The target is a bacterial peptidyl-prolyl cis-trans isomerase.

Target sequence: MRTAQSGDIVFIHYIGTLDNGRIFDSTTDEAPLRFTIGKNEIFPALERQIIGMRPGEARNILIAAADAYGPRRAENMLTLGRDSFPADRPISVGQKLRLEFNGSAERVMLVVEVTDAHVVLDGNHPLAGCDLTFALRLDGIENA

Starting nanobody, numbered sequentially along the chain: EVQLVESGGGLVQAGGSLRLSCVASGIDIEFYTIAWYRQPPGNERDWVATIRFTGPSYADSVKGRFTVSRDNAKNTLYLQMNSLEPEDTATYYCWDKYIDIWGQGTLVTVSS

This is the structural model for those sequences.
Amino acid sequence: MRTAQSGDIVFIHYIGTLDNGRIFDSTTDEAPLRFTIGKNEIFPALERQIIGMRPGEARNILIAAADAYGPRRAENMLTLGRDSFPADRPISVGQKLRLEFNGSAERVMLVVEVTDAHVVLDGNHPLAGCDLTFALRLDGIENA
Amino acid sequence: EVQLVESGGGLVQAGGSLRLSCVASGIDIEFYTIAWYRQPPGNERDWVATIRFTGPSYADSVKGRFTVSRDNAKNTLYLQMNSLEPEDTATYYCWDKYIDIWGQGTLVTVSS
Repeated sequence: MRTAQSGDIVFIHYIGTLDNGRIFDSTTDEAPLRFTIGKNEIFPALERQIIGMRPGEARNILIAAADAYGPRRAENMLTLGRDSFPADRPISVGQKLRLEFNGSAERVMLVVEVTDAHVVLDGNHPLAGCDLTFALRLDGIENA
Repeated sequence: EVQLVESGGGLVQAGGSLRLSCVASGIDIEFYTIAWYRQPPGNERDWVATIRFTGPSYADSVKGRFTVSRDNAKNTLYLQMNSLEPEDTATYYCWDKYIDIWGQGTLVTVSS
């Protein structure tokens, strides 16, 4: 029985959930996800768990935040004085703002706190800090 | 507060091309998995394409003819439809899998 190995093109289905049970992604009503093992097309930790699987095999795979989108990082947070923003434009929590940094293209950041003096912005991935669970089935291996 | 708005639909001859847009507000599309679906007249919605962190994926019926892409600066997802056929006639929707929000749709009619 052939098992998935590095260099193989494989087909998978999965349902991805957070620790609170919320689904963050699934392939349920789609074609299987096709990728080549060893090409960094998916999280390396998830890829390692697929190596050795047989076609038709299913697994529940936990990917810790460090191996997924990473921890939430303080350097991705920014606190600006309220006077850095136009006085006539309201700023509210949940708003996305485009900011230009020296020598860099614009970044989109999420407003997470607003006070009379400050606005706190978050540039972390929405799933940073989250462990991810994949209920995954290997549908097949396409030899390459 | 989170909205997806499709546009770019219209009437096109068979063999022609159209580019659909899905403009998002209230989320940053770079970080979300968003899919295109279509609903032919009198039928259920069918999956067309999804863009996620692994890149795009396509239904067999559109593979090679349709390309999904995104412009993060404009917070917009695109569906480039080439070599259109009458069976591509449908209302096209974008859908965010994480938030479970659908757009209002844009009608594409392909005449023979």

Every structure and binding outcome here is computed, and none has been measured.

Round 1 makes Phe53→Tyr in the nanobody's CDR2, where the phenylalanine rests against the target's Ile42 and Phe43. The edit is predicted to be strongly unfavorable for binding, and the starting design remains the parent. The variant finds no reliable binding position, perhaps because this nonpolar site has no room or partner for a hydroxyl.

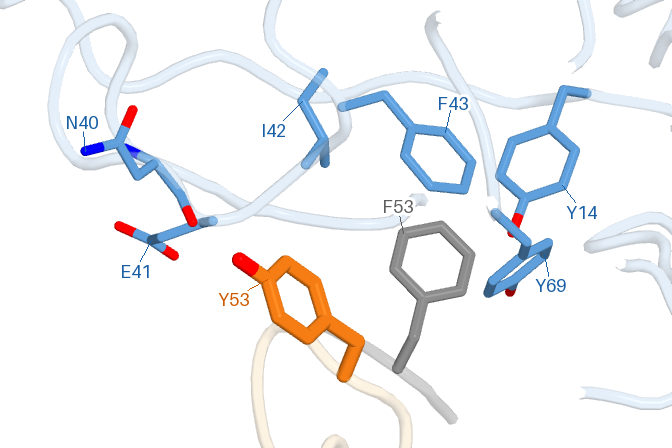
Phe53→Tyr, overlaid on the parent's pose near target Ile42 and Phe43, with the old side chain gray, the new one orange and target residues blue. Only one of the repeated predictions is pictured each time, with dashes for its possible hydrogen bonds; a bond that most other predictions lack is treated as absent in the text.

Round 2 makes Tyr98→Leu in CDR3. The tyrosine hydrogen-bonds to target Arg22 and lies against it, Phe24 and Leu127. The variant is predicted to bind more tightly and becomes the parent. Leucine keeps only the backbone bond to Arg22 but packs against target Phe24, Pro126 and Leu127, a hydrophobic patch that seems to suit a compact aliphatic group.

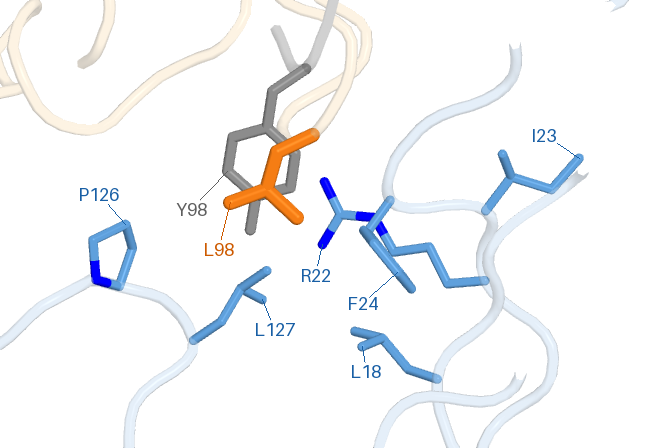
Tyr98→Leu beside target Arg22, Phe24, Pro126 and Leu127.

Round 3 makes Leu98→Arg, replacing the leucine on that patch. The predicted effect on binding is strongly negative, so Leu98 stays. The complex cannot be modelled with confidence. A positive charge probably fits poorly among nonpolar groups and next to the target's Arg22.

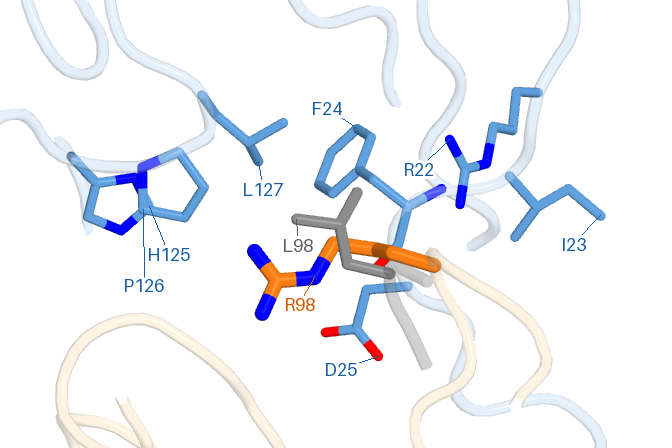
Leu98→Arg, overlaid on the parent's pose near target Arg22, Phe24 and Leu127.

Round 4 makes Gly55→Val + Ser57→Thr in CDR2. The glycine has no consistent contact, and the serine only grazes target Glu30. The predicted consequence is strengthened binding, and both edits carry forward. Val55 meets target Leu33, Phe35 and Glu41, while Thr57 meets Ala31 and Leu33. Covering this largely nonpolar surface plausibly helps, but the pose also shifts, breaking the salt bridge from nanobody Asp28 to target Lys96, so the cause is hard to isolate.

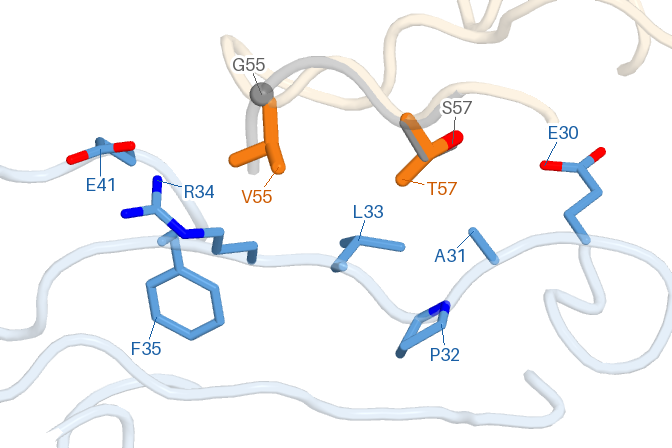
Gly55→Val + Ser57→Thr near target Ala31, Leu33, Phe35 and Glu41, with the earlier binder overlaid on the new pose.

Round 5 makes Val55→Thr + Thr57→Glu at the two positions flanking target Leu33. The pair is predicted to be highly unfavorable and is dropped. No dependable pose emerges. Threonine brings a hydroxyl to a nonpolar contact and glutamate brings negative charge near target Glu30, and either could be responsible.

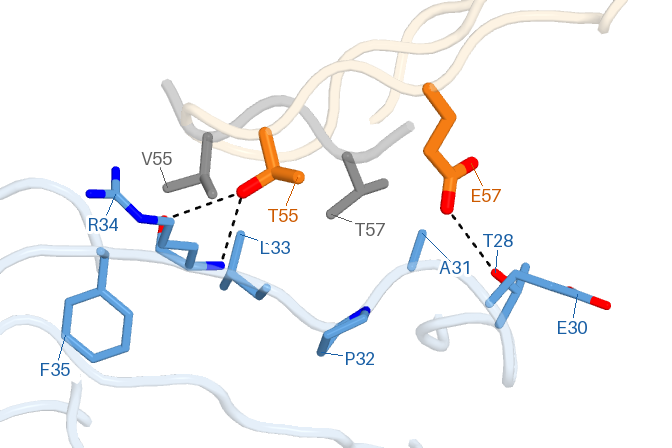
Val55→Thr + Thr57→Glu near target Glu30, Ala31, Leu33 and Phe35.

Round 6 makes Phe31→Leu + Thr33→Ile in CDR1. Phe31 reaches target His125 only through a backbone hydrogen bond, and Thr33 brushes target Asp25. Modelled binding is tighter, making this the parent. Leu31 keeps the bond and adds packing on His125, while Ile33 settles against Asp25. Nanobody Gly26 and Thr57 also gain hydrogen bonds, to target Val108 and Glu30 respectively, so the benefit may come from a closer overall fit.

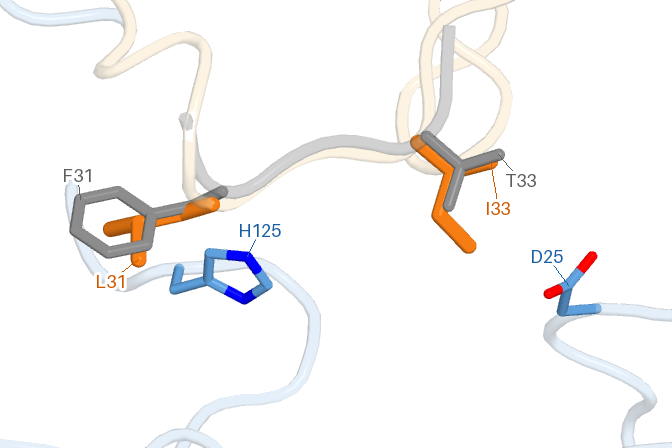
Phe31→Leu + Thr33→Ile beside target His125 and Asp25.

Round 7 makes Thr50→Tyr + Thr57→Gly in CDR2. Both threonines hydrogen-bond to target Glu30, and Thr57 also touches Ala31 and Leu33. The expected effect on binding is negative, and the parent stands. Tyr50 packs on Glu30 and Leu33 and bonds to the target backbone from Ala31 to Leu33, while Gly57 makes no lasting contact. The new bonds apparently do not repay the loss of the threonines and of nanobody Ile99's hold on target Lys96.

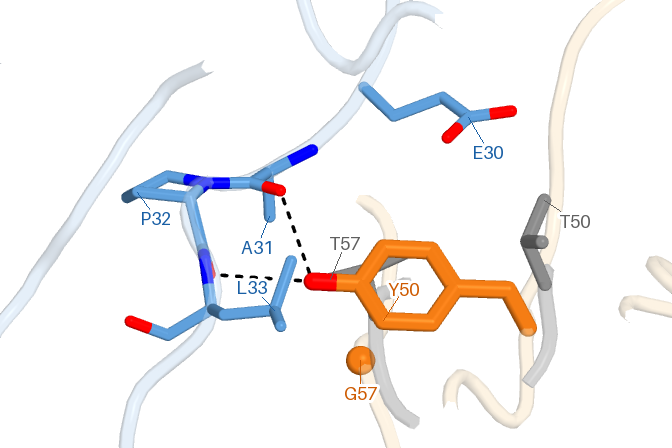
Thr50→Tyr + Thr57→Gly along target Glu30, Ala31, Pro32 and Leu33.

Round 8 makes Tyr58→Ser + Ile99→Leu. Tyr58 in CDR2 skims target Ala31, while Ile99 in CDR3 packs on target Lys96 and bonds to it through the backbone. The predicted consequence is preserved binding, and neither edit is kept. Ser58 remains peripheral, and Leu99 retains the Lys96 contacts while reaching target Pro126. Both positions seem tolerant, although opposing effects could cancel.

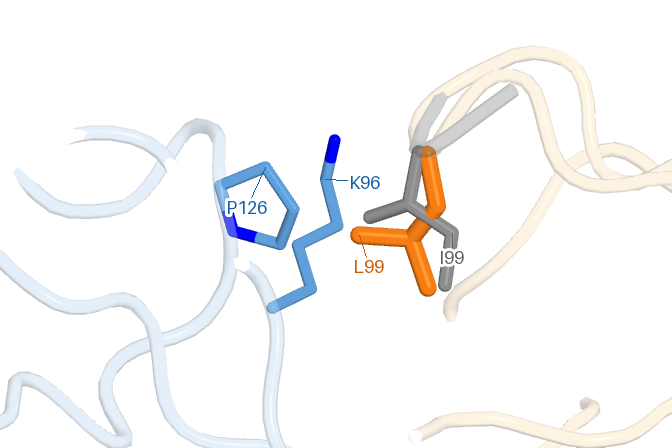
Ile99→Leu beside target Lys96 and Pro126.

Round 9 makes Arg52→His + Leu98→Met. Arg52 in CDR2 forms salt bridges with target Asp25 and Glu30, bonds to the Ser26 backbone and packs on Thr27 and Leu33. Leu98 now rests on target Leu127. The pair is predicted to be unfavorable and is set aside. His52 hydrogen-bonds to target Tyr14, Asp25 and Glu30, while Met98 reaches Tyr69, His125 and Leu127. Losing the salt bridges is a likely cost, though methionine may contribute.

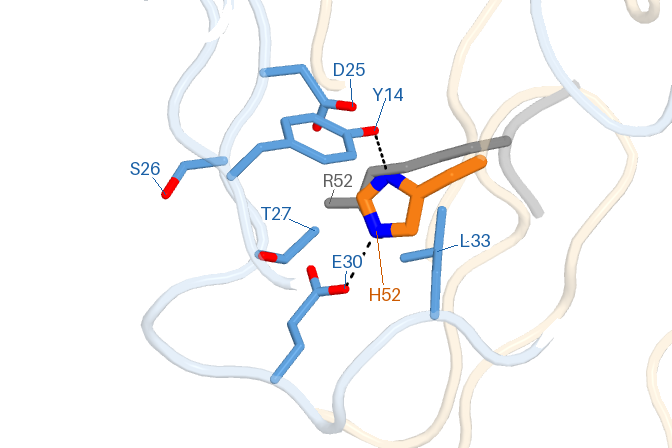
Arg52→His among target Tyr14, Asp25, Ser26 and Glu30.

Round 10 makes Tyr32→Val + Thr50→Ala. The CDR1 tyrosine lies against target His125 and Pro126, and the threonine bonds to target Glu30. The variant is predicted to bind far more loosely than the parent, which is retained. Val32 loses steady contact, Ala50 hardly reaches Glu30, and nanobody Thr57 loses its Glu30 bond too. Shortening both side chains probably loosens two separate parts of the interface.

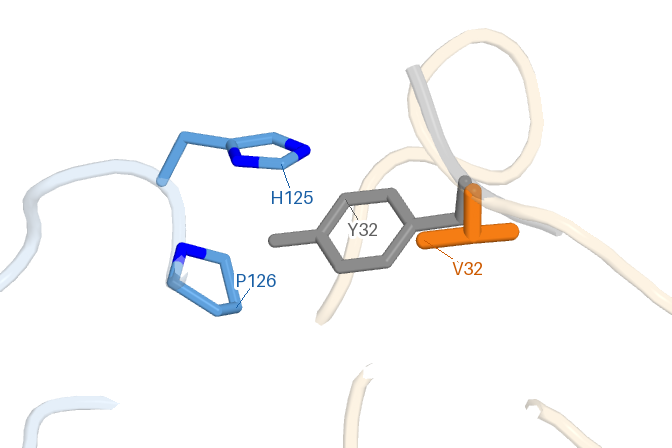
Tyr32→Val near target His125 and Pro126.

Round 11 makes Tyr32→Phe, removing just the hydroxyl from the ring on target His125 and Pro126. The computed effect on binding is neutral, and Tyr32 stays. Phenylalanine keeps both contacts, suggesting that the ring does the work here.

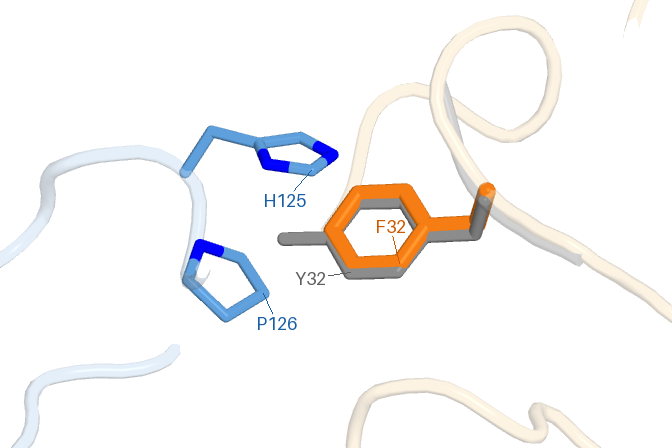
Tyr32→Phe beside target His125 and Pro126.

Round 12 makes Leu31→Asn + Leu98→Val, replacing the leucines on target His125 and Leu127 respectively. The predicted consequence is weakened binding, so both leucines remain. Asn31 keeps the backbone bond to His125 but loses the packing. Val98 still touches Leu127 and gains a backbone bond to target Arg22. Reduced nonpolar coverage may explain the decline, as may nanobody Thr57 losing its bond to target Glu30.

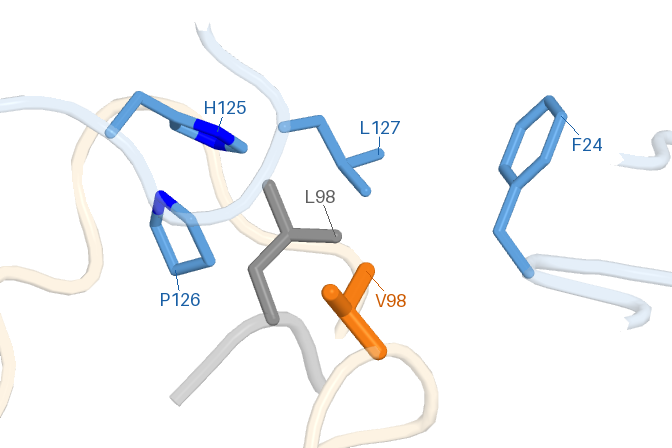
Leu98→Val near target Phe24, Pro126 and Leu127.

Round 13 makes Phe53→Ile + Ile101→Gln. Phe53 sits against target Leu33, Ile42 and Phe43, whereas Ile101 in CDR3 has only a glancing contact with target Lys96. The pair is predicted to be strongly unfavorable and is discarded. The model cannot place the variant reliably. Given round 1, a demand for phenylalanine's shape at position 53 is plausible, but Gln101 is not tested alone.

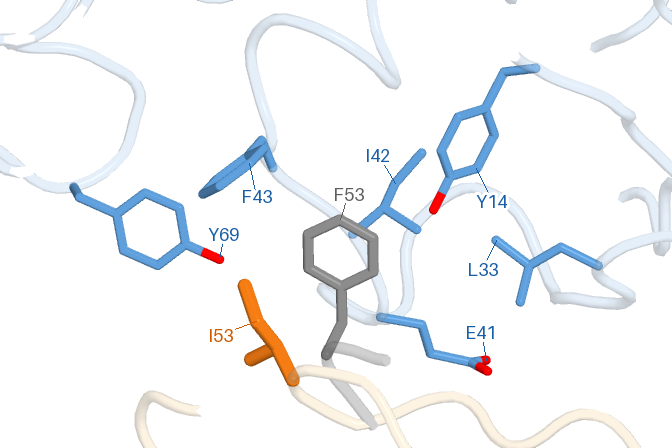
Phe53→Ile near target Leu33, Ile42 and Phe43.

Round 14 makes Gly26→Tyr + Ile99→Leu. Gly26 in CDR1 shares a backbone hydrogen bond with target Val108, and Ile99 holds target Lys96. Predicted binding is tighter, and the variant becomes the parent. Tyr26 trades that bond for packing on the target's Arg98, Arg107 and Val108. Leu99 keeps Lys96 and adds target Val108 and Pro126, while framework Val2 gains contacts with target Lys96, Leu97 and Arg98. Aromatic rings pack well against arginines, and Leu99 brought no gain in round 8, so Tyr26 is the likelier driver, though the two may cooperate.

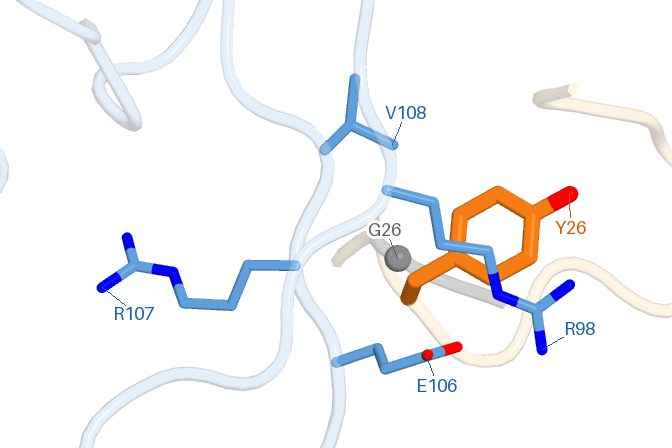
Gly26→Tyr beside target Arg98, Arg107 and Val108.

Round 15 makes Arg52→Phe + Tyr58→Phe. The arginine bridges target Asp25 and Glu30, while the tyrosine just skirts target Ala31. The modelled effect on binding is negative, leaving the parent unchanged. Phe58 stays marginal, and Phe52 packs against target Tyr14, Leu33, Ile42, Phe43 and Phe134. This broad hydrophobic contact apparently cannot replace the salt bridges and nanobody Thr50's bond to Glu30, which also disappears.

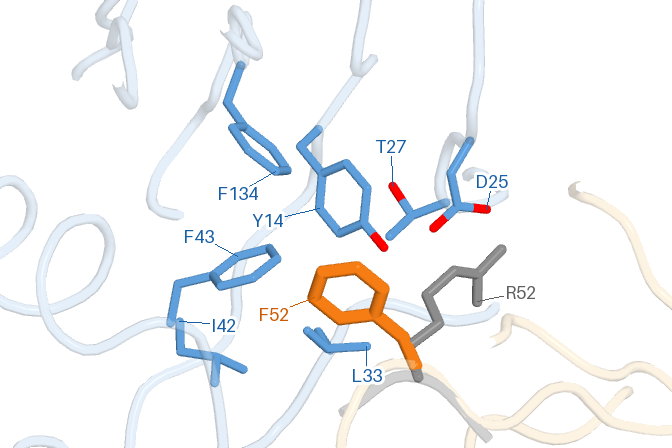
Arg52→Phe among target Tyr14, Asp25, Leu33, Ile42, Phe43 and Phe134.

Round 16 makes Leu31→Asn + Arg52→Tyr, changing the leucine on target His125 and the arginine between target Asp25 and Glu30. The predicted consequence is greatly weakened binding, and the parent is kept. Asn31 retains only its backbone bond, Tyr52 merely packs on Asp25, and nanobody Thr50 and Thr57 both lose their bonds to Glu30. Disruption of this polar network probably compounds the lost packing on His125.

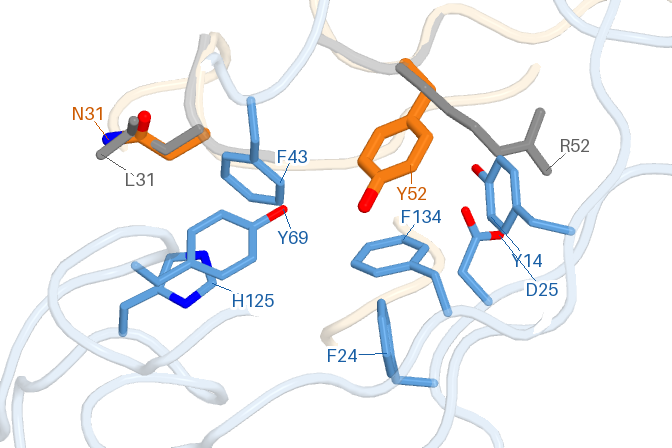
Leu31→Asn + Arg52→Tyr near target Tyr14, Asp25 and His125.

The best design overall comes from round 14 and carries Gly26→Tyr + Phe31→Leu + Thr33→Ile + Gly55→Val + Ser57→Thr + Tyr98→Leu + Ile99→Leu. It is predicted to bind far better than the starting nanobody, with a confidently modelled interface.

Final sequence: EVQLVESGGGLVQAGGSLRLSCVASYIDIELYIIAWYRQPPGNERDWVATIRFTVPTYADSVKGRFTVSRDNAKNTLYLQMNSLEPEDTATYYCWDKLLDIWGQGTLVTVSS

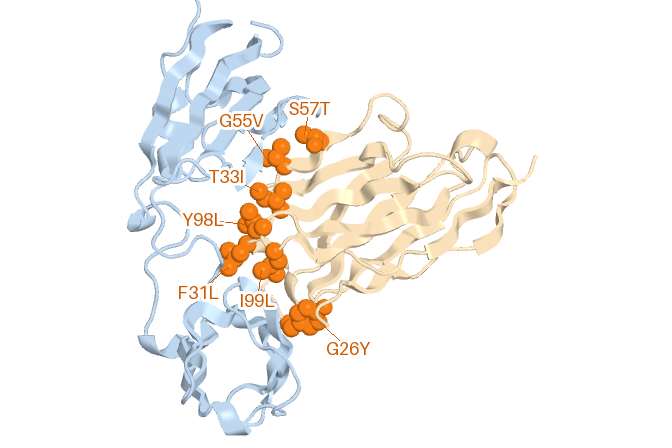
The final complex, with the target pale blue, the binder pale orange and side chains that differ from the start shown as orange spheres.

Against this target, the predictions favor a charged center surrounded by well-fitted nonpolar contacts. At the center, nanobody Arg52 and Lys97 pair with target Asp25, and Arg52, Thr50 and Thr57 engage target Glu30. Beside them, the models favor phenylalanine at nanobody position 53 for target Ile42 and Phe43, and valine at 55 for target Leu33 and Phe35. The target's His125, Pro126 and Leu127 suit leucines at 31 and 98 and an aromatic ring at 32. Tyr26, accompanied by Leu99, extends the interface across the target's Arg98, Arg107 and Val108.

The predictions argue most directly against a hydroxyl on the ring at 53 and arginine at 98. They also disfavor every variant that replaces Arg52, Thr50, Thr57 or Leu31, or adds polarity at 55, although that evidence comes from paired edits. New contacts elsewhere do not appear to compensate for disturbing the network around target Asp25 and Glu30.